Reshaping a nanobody against the GAIN-B domain of adhesion G protein-coupled receptor L3

An arginine on a beta strand stands out at this site on the GAIN-B domain of rat adhesion G protein-coupled receptor L3. It offers a positive charge, hydrogen-bond donors and a long hydrocarbon stem, and two leucines follow it.

Target sequence: DIVRENTDNIQLEVARLSTEGNLEDLKFPENTGHGSTIQLSANTLKQNGRNGEIRVAFVLYNNLGPYLSTENASMKLGTEAMSTNHSVIVNSPVITAAINKEFSNKVYLADPVVFTVKHIKQSEENFNPNCSFWSYSKRTMTGYWSTQGCRLLTTNKTHTTCSCNHLTNFAVLMAHVEVK

Starting nanobody sequence: QVQLVESGGGLVQAGDSLRLSCAASGRTSSKYNMGWFRQALGKEREFVAVILAYFGNTYYTDSVKGRFTISRDNAKNTVYLQMNSLKPEDTAVYYCARDDGDSRRPITSPDGMDYWGQGTQVTVSS

Co-folded model of the target and the binder:
């Protein structure tokens, strides 16, 4: 069973699937008019089943990036922040996959998740994309962007494709030169 | 250690088809991002096609879209490049490559790949 909801700010798909039969890889959104997607393997779904089923949620947040600004969060990250005079922006929608309602913690995967996001600001030759996830701790009530466990696969002027060995809230961050 | 062995190169005429093969050591090339790159005389090695681990998504350089197809046969642990409607501009040494995740560069860049075959020559005459 699959439930979908679309608004100006959010595309949502929720599925409850049996792990006791044949499973196929999942790709969200099923209708790809936005140009951003995320895929989970059937093997990942099978390995994370509970009581013969798995619950999966996919969310694409079109406008969340600006509210997760790197200015204050990067000051808390110490040396993982850019050590240059570059500013860092969230240059994509935030795209999320969650298993069994685990939205805020890392869920490590046997097969990496693969996501592609459409850039908000068109890439220039000076921008370096960073395949990133929002790392948030409910205990400390702090968050930051990290690249740990993610691999840059492809990038062009309009899209970036990444793989990550965990599920969280993903985006592509870009630094642009802001000198003199 | 990983060994990648290309085969299938040769001399053909414009408009012909050719299928390149890359035999990989080990059991499951499907766990690795794999690709084809080419280097024409006097030019830098350039991306042609890649196929992603696990899911099999494919990406192509613009000049070969619609003509070339990358594919994988997991039973034979082999990656293929089917090249149709060949043009003289496709003349190059073609290399198979594998990404093991050690590089921070994109897999569509030569420095994003970790292992390389020795290459096979493709020559397209007019």
């Amino acid at each position: 069973d699959i439930v979908r909801e679309n608004t100006d700010n959010i595309q949502l798909e929720v599925a409850r699937l049996s792990t006791e039969g044949n499973l196929e890889d999942l790709k969200f959104p099923e209708n790809t008019g936005h140009g951003s997607t995320i895929q989970l393997s059937a093997n990942t779904l099978k390995q994370n089943g509970r009581n013969g089923e798995i619950r999966v949620a996919f969310v694409l947040y079109n406008n969340l990036g600006p509210y997760l600004s790197t200015e204050n969060a990067s000051m808390k990250l110490g040396t993982e922040a850019m050590s240059t005079n570059h500013s860092v922006i969230v240059n994509s929608p935030v795209i999320t996959a969650a298993i069994n309602k685990e939205f805020s913690n890392k869920v490590y995967l046997a097969d990496p998740v693969v996501f592609t996001v459409k850039h908000i600001k068109q890439s220039e030759e000076n921008f370096n994309p960073n395949c990133s996830f929002w790392s948030y701790s409910k205990r400390t009530m702090t968050g930051y962007w990290s690249t740990q466990g993610c691999r840059l696969l492809t990038t062009n002027k309009t899209h970036t494709t990444c793989s990550c060995n965990h599920l969280t809230n993903f985006a592509v961050l870009m630094a642009h030169v802001e000198v003199k | 250690q990983v060994q990648l062995v290309e085969s299938g190169g040769g001399l053909v005429q414009a408009g012909d088809s050719l299928r390149l093969s890359c035999a990989a050591s080990g059991r499951t090339s499907s766990k690795y991002n794999m690709g084809w790159f080419r280097q024409a005389l006097g030019k830098e090695r350039e991306f042609v096609a890649v196929i992603l681990a696990y899911f099999g998504n494919t990406y192509y350089t613009d000049s070969v879209k619609g003509r070339f197809t990358i594919s994988r046969d997991n039973a034979k642990n082999t990656v293929y490049l089917q090249m149709n409607s060949l043009k003289p501009e496709d003349t190059a040494v073609y290399y198979c490559a594998r990404d093991d995740g050690d590089s921070r560069r994109p897999i569509t860049s030569p420095d994003g790949m970790d292992y390389w075959g020795q290459g096979t020559q493709v020559t397209v005459s007019s």

Every structure here was modelled and every outcome predicted, with nothing measured. Numbering runs sequentially along each chain, not by an antibody scheme.

At the start, the binder's CDR3 loop held that arginine, Arg151, through a salt bridge from Asp99 and backbone hydrogen bonds from Ser103, Arg105 and Gly112. Binder residues 106 to 108 ran along the target's Leu152, Leu153 and Thr154. In CDR2, Leu52 and Tyr59 met the same strand, while Tyr54, Phe55 and Asn57 covered a patch around the target's Gln39, Pro112 and Val114. Each mutant was compared with the working design, meaning the best so far.

Predicted binding after G56S+P106T improved. Binder position 56 had no lasting contact before or after, whereas Thr106 kept proline's contact with target Leu152 and added Leu153. The binder's Leu52 also reached Val114, and its Ile107 reached Thr154. Removing proline may have let CDR3 settle, though neither replacement was tested alone. This mutant became the working design.

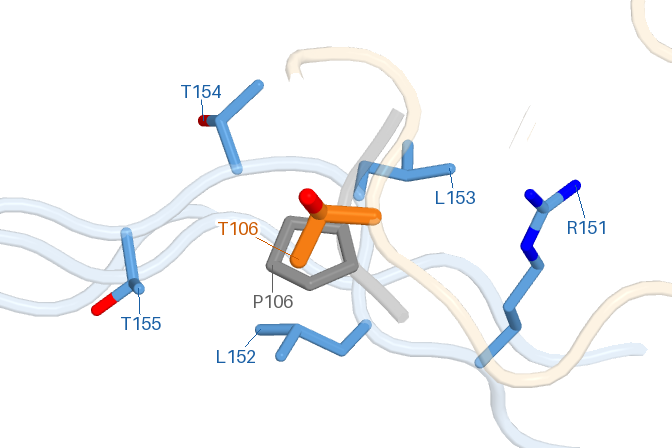
P106T beside target Arg151 to Thr155, with the old side chain gray, the new one orange and target residues blue. Throughout, dashed lines are the polar contacts of just the one model drawn; the text goes by what most predictions agree on, which may be fewer bonds.

With Y54R+I107Y, engagement was expected to be severely impaired. Binder Tyr54 had rested against target Asp111 and Pro112, and Ile107 against Leu153 and Thr154, but the mutant could not be placed reliably. Putting arginine near an aspartate was not enough to make this pair work.

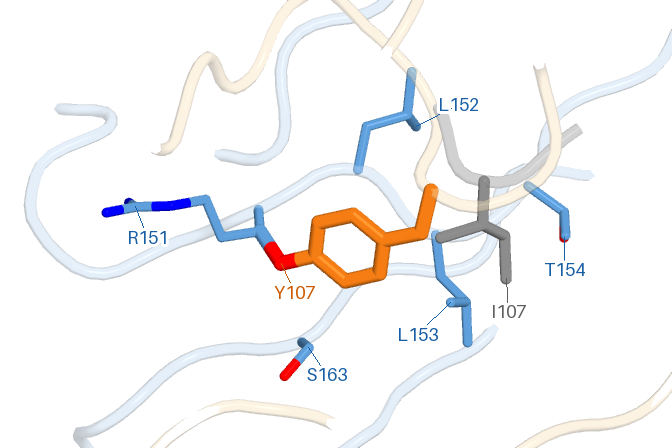
I107Y with target Arg151 to Thr154 and Ser163.

The computed outcome for I107L+T108A was a gain. Binder Leu107 lay against target Arg151 and Leu153, where isoleucine had met Leu153 and Thr154, and its backbone hydrogen bond moved from Leu153 to Leu152. Ala108 took up the bond to Leu153 and stayed against Thr154, although Thr106 lost Leu153. Fuller backbone pairing with the target strand plausibly explains the gain. Both replacements were kept.

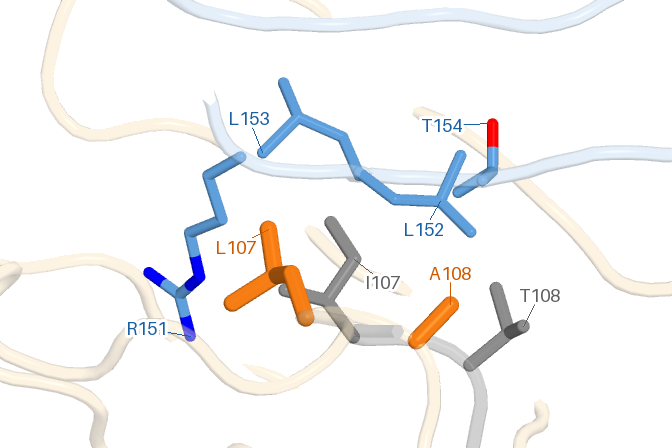
I107L+T108A along target Arg151 to Thr154.

Modelled binding after R105M+T106P fell sharply. The backbone of binder Arg105 had bonded to target Arg151, and Thr106 had touched Leu152; no dependable complex emerged afterward. Proline restricts the backbone and lacks an amide hydrogen, but the lost charge at 105 could equally have mattered.

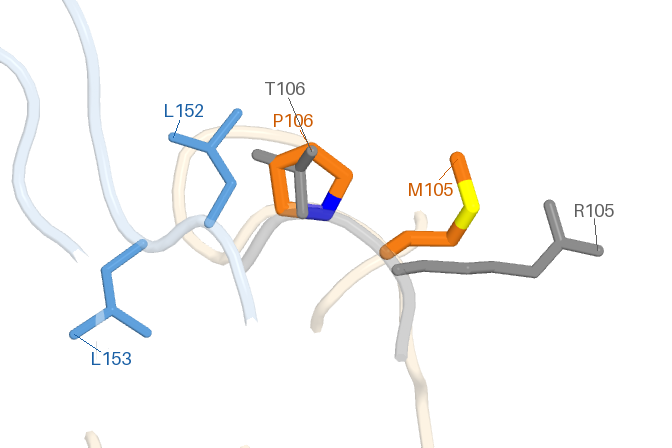
R105M+T106P near target Leu152 and Leu153.

Taking on F55L+R105M was predicted to weaken engagement greatly. Binder Phe55 had spanned target Asp25, Gln39, Leu40, Ser41 and Val114, and the mutant's position was too uncertain to assign contacts. R105M had now appeared in successive losses, casting suspicion on it without isolating it.

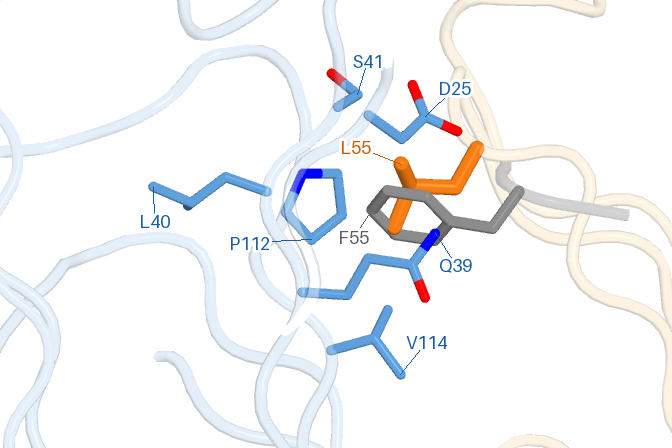
F55L among target Asp25, Gln39, Leu40, Ser41 and Val114.

Against the working design, F55Y+T106V was a large predicted loss, with no trustworthy binding geometry. Tyrosine added a hydroxyl to the binder's ring at the target's Gln39 patch, while valine removed one beside target Leu152. Either change in polarity might have outweighed the similarity in shape.

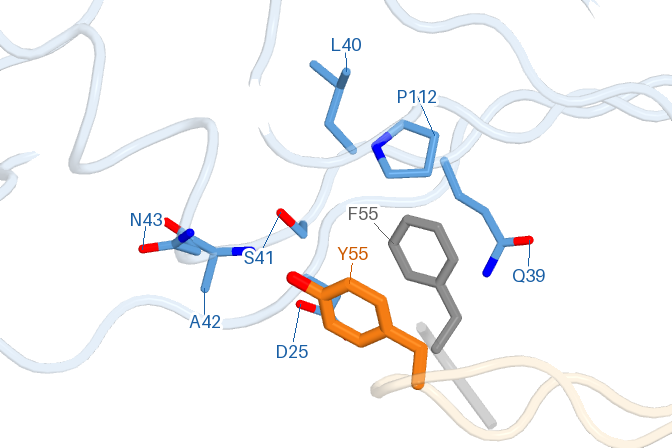
F55Y laid onto the earlier design's pose, near target Asp25 and Gln39 to Asn43.

Computed binding after Y54G+T106P+L107I was greatly reduced. Binder Gly54 only grazed target Asp111, where tyrosine had covered Asp111 and Pro112. Pro106 still met Leu152 and Ile107 paired with the backbones of Leu152 and Leu153, but position 107 lost Arg151 and Ala108 lost Thr154. Backbone bonds apparently could not make up for the missing packing.

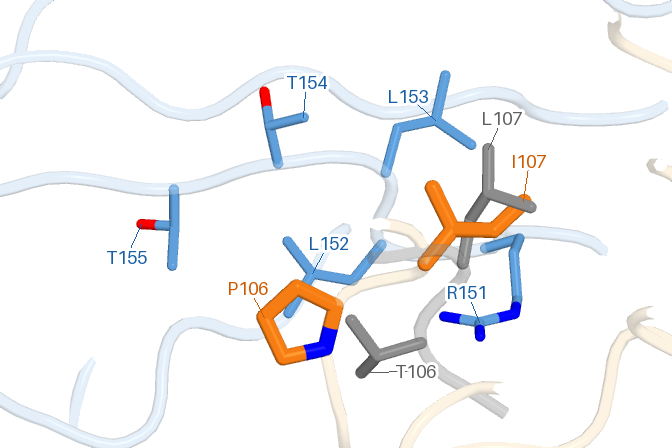
T106P+L107I along target Arg151 to Thr155.

With L52P+T106V, the binder was expected to engage far less well. Its Leu52 had bridged target Val114 and Leu153, and its Thr106 had met Leu152, but the mutant found no clear placement. Proline may have distorted CDR2, though T106V had also featured in an earlier loss.

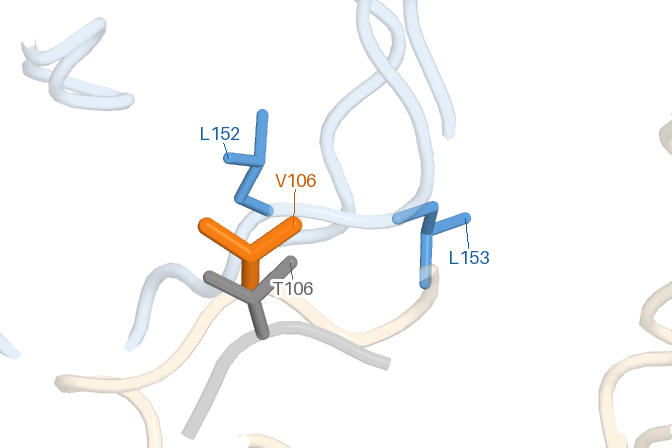
T106V beside target Leu152 and Leu153.

The prediction for Y54F+N57T was a heavy loss, and the complex was left uncertain. The binder gave up a hydroxyl near target Asp111 and Pro112, along with the asparagine that had hydrogen-bonded to Gln39. The shorter threonine may have been unable to reach that partner.

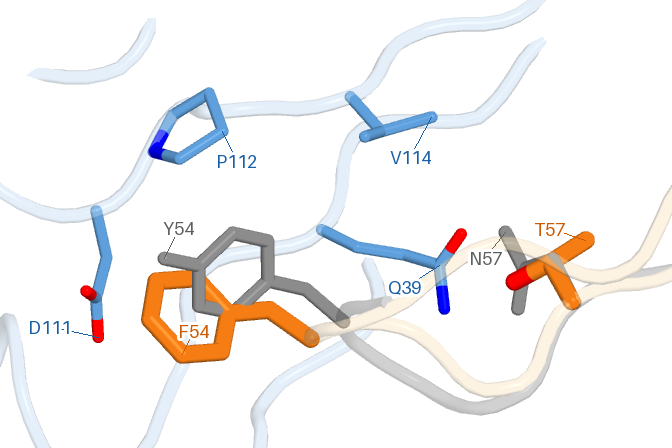
Y54F+N57T laid onto the earlier design's pose, with target Gln39, Asp111, Pro112 and Val114.

Predicted binding after S29L+F55L+D100N improved. Binder position 29, in CDR1, still had no lasting target contact. Leu55 kept all of phenylalanine's partners except target Leu40, so the patch did not appear to need an aromatic ring. Asn100 brushed target Arg151, which aspartate had not steadily touched. Binder Ser103 exchanged its backbone bond to Arg151 for packing, and Gly112 lost its bond. These contacts do not clearly explain the gain, and all three replacements entered the working design together.

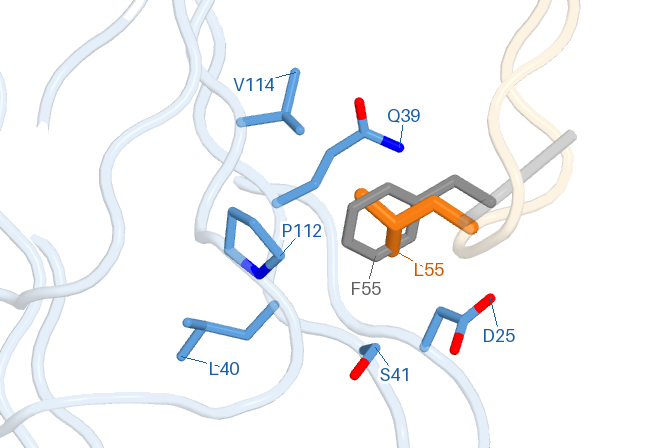
F55L facing target Asp25, Gln39, Leu40, Ser41 and Val114.

Adding Y59R+D99N was expected to impair engagement badly. Binder Tyr59 had lain against target Thr154 and Thr161, and Asp99 had formed the salt bridge to Arg151. The mutant had no convincing arrangement. Both replacements made the binder more positive, which plausibly suited an arginine-bearing site poorly.

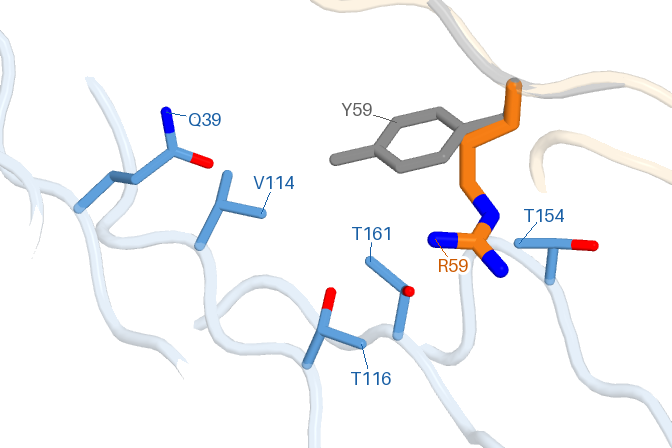
Y59R laid onto the earlier design's pose, near target Gln39, Thr154 and Thr161.

The modelled outcome for L55E+D102Y was a large loss. Binder Leu55 had occupied the Gln39 patch, and the backbone of Asp102 had bonded to target Arg151. The nanobody now sat differently, with Glu55 against the target's Asn100 and Tyr102 against its Arg16. A negative charge may have been unwelcome near target Asp25 and the nonpolar Val114.

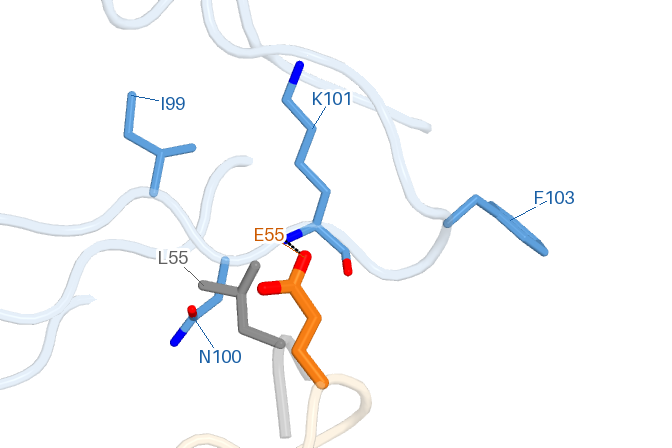
L55E with the old binder laid onto the new pose, beside target Ile99, Asn100, Lys101 and Phe103.

Predicted binding after L55F+T106P+L107I, all returns to starting residues, dropped steeply. Binder Phe55 regained target Leu40, and positions 106 and 107 kept their partners. At target Arg151, binder Gly112 recovered its bond while Ser103 lost its packing. Such modest shifts do not explain so large a decline.

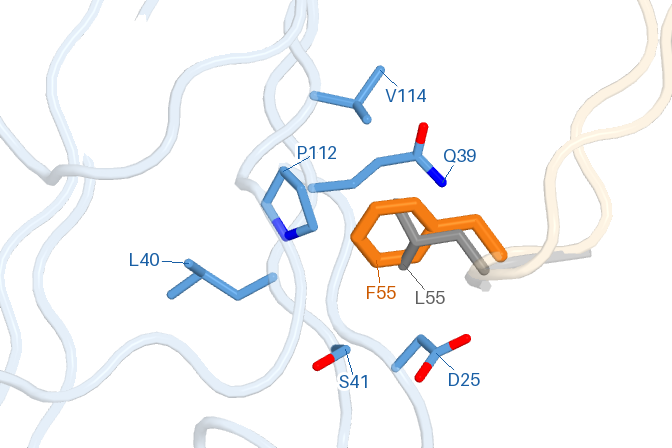
L55F among target Asp25, Gln39, Leu40, Ser41 and Val114.

With Y54F+Y59T, engagement was predicted to suffer greatly. Binder Tyr54 had by now covered target Val114 as well as Asp111 and Pro112, while Tyr59 met Thr154 and Thr161. The mutant could not be positioned with confidence. The missing hydroxyl at 54, the missing ring at 59, or both may have been responsible.

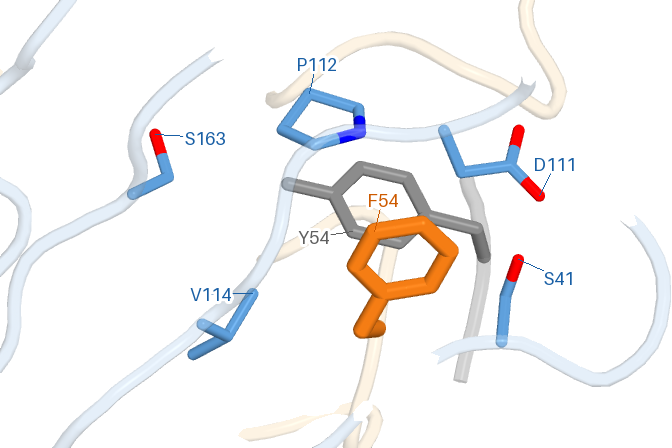
Y54F near target Asp111, Pro112 and Val114.

Relative to the working design, N33Y+R104P was a major computed loss, leaving no reliable complex. Binder Asn33 had only skimmed target Arg151, and Arg104 had only skimmed Lys76. These faint contacts explain little, though added bulk in CDR1 or a stiffened CDR3 could have disturbed the loops.

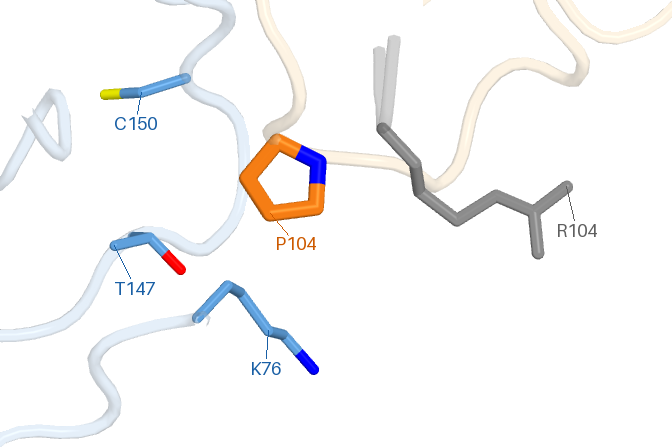
R104P with target Lys76, Thr147 and Cys150.

Modelled binding after G101P+L107I was reduced, though less drastically. Binder Pro101 lost glycine's light touch on target Arg151. Ile107 kept Leu153 but gave up Arg151 and the backbone bond to Leu152, and Ala108 let go of Leu153 and Thr154. A new hydrogen bond from binder Thr106 to the Leu153 backbone apparently did not offset the loosened strand pairing.

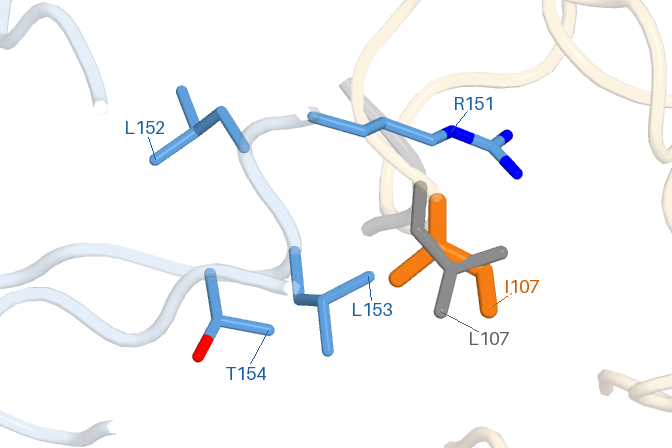
L107I along target Arg151 to Thr154.

Taking on L55H+D99E was expected to impair engagement severely, and no credible placement was found. Histidine brought polarity to the binder's contact with the Gln39 patch. Glutamate kept the charge that had paired with target Arg151 but lengthened its reach, perhaps spoiling the salt bridge's geometry.

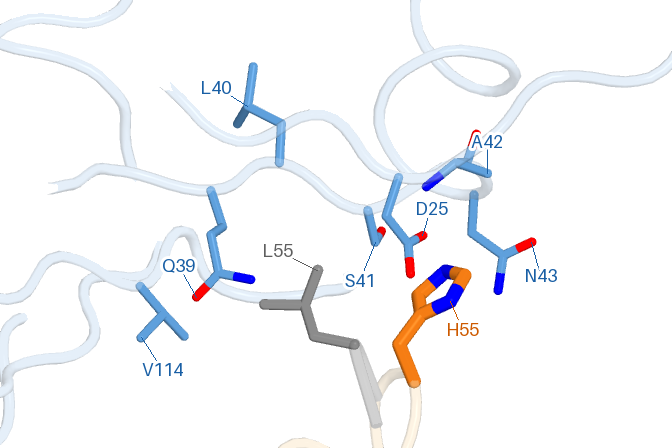
L55H laid onto the earlier design's pose, near target Asp25, Gln39, Ser41 and Val114.

The predicted result for L55M+D102L+S103F was a large loss. Binder position 55 left the Gln39 patch, and 102 and 103 left target Arg151. In a different pose, Met55 met the target's Asn100, Leu102 met its Arg16, and Phe103 grazed Val14 to Arg16. Larger hydrophobic side chains may have disrupted the polar loop around Arg151.

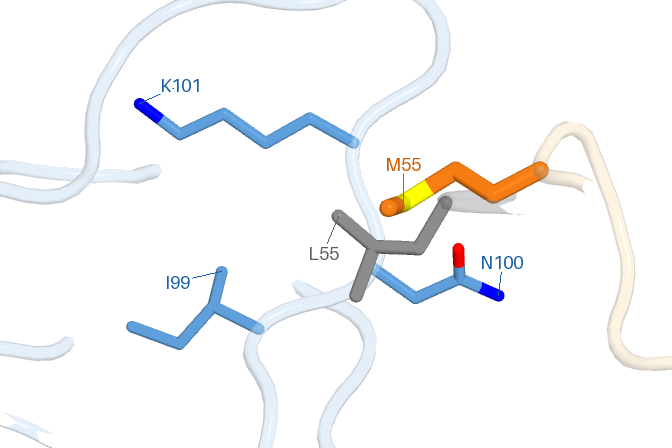
L55M with the old binder laid onto the new pose, beside target Ile99, Asn100 and Lys101.

The best design overall carried S29L+F55L+G56S+D100N+P106T+I107L+T108A. It was predicted to bind far better than the starting nanobody, with a confidently modelled interface.

Final sequence: QVQLVESGGGLVQAGDSLRLSCAASGRTLSKYNMGWFRQALGKEREFVAVILAYLSNTYYTDSVKGRFTISRDNAKNTVYLQMNSLKPEDTAVYYCARDNGDSRRTLASPDGMDYWGQGTQVTVSS

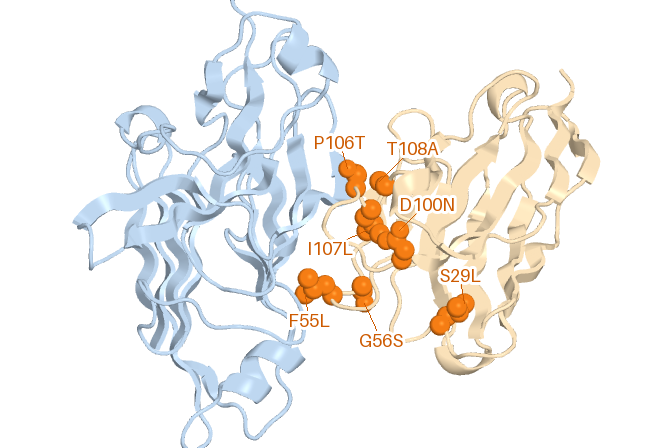
The whole final complex, with the target pale blue, the binder pale orange and side chains that differ from the start as orange spheres.

The predictions favor a binder whose CDR3 surrounds target Arg151 and pairs with the strand that follows it. That means a short acidic side chain at binder position 99, polar residues at 102 and 103, and arginine at 105. Along the strand they favor threonine at 106, leucine at 107 and a small alanine at 108, with the last two bonding to the backbones of target Leu152 and Leu153. In CDR2 they favor nonpolar leucines at 52 and 55, tyrosines at 54 and 59, and asparagine at 57 to bond with target Gln39.

They disfavor mutants that put proline at binder positions 52, 101, 104 or 106, bring charge or polarity to 55, alter Asp99, or return 107 to isoleucine. Because replacements always came in groups, these preferences are firmer for the combinations than for any single residue.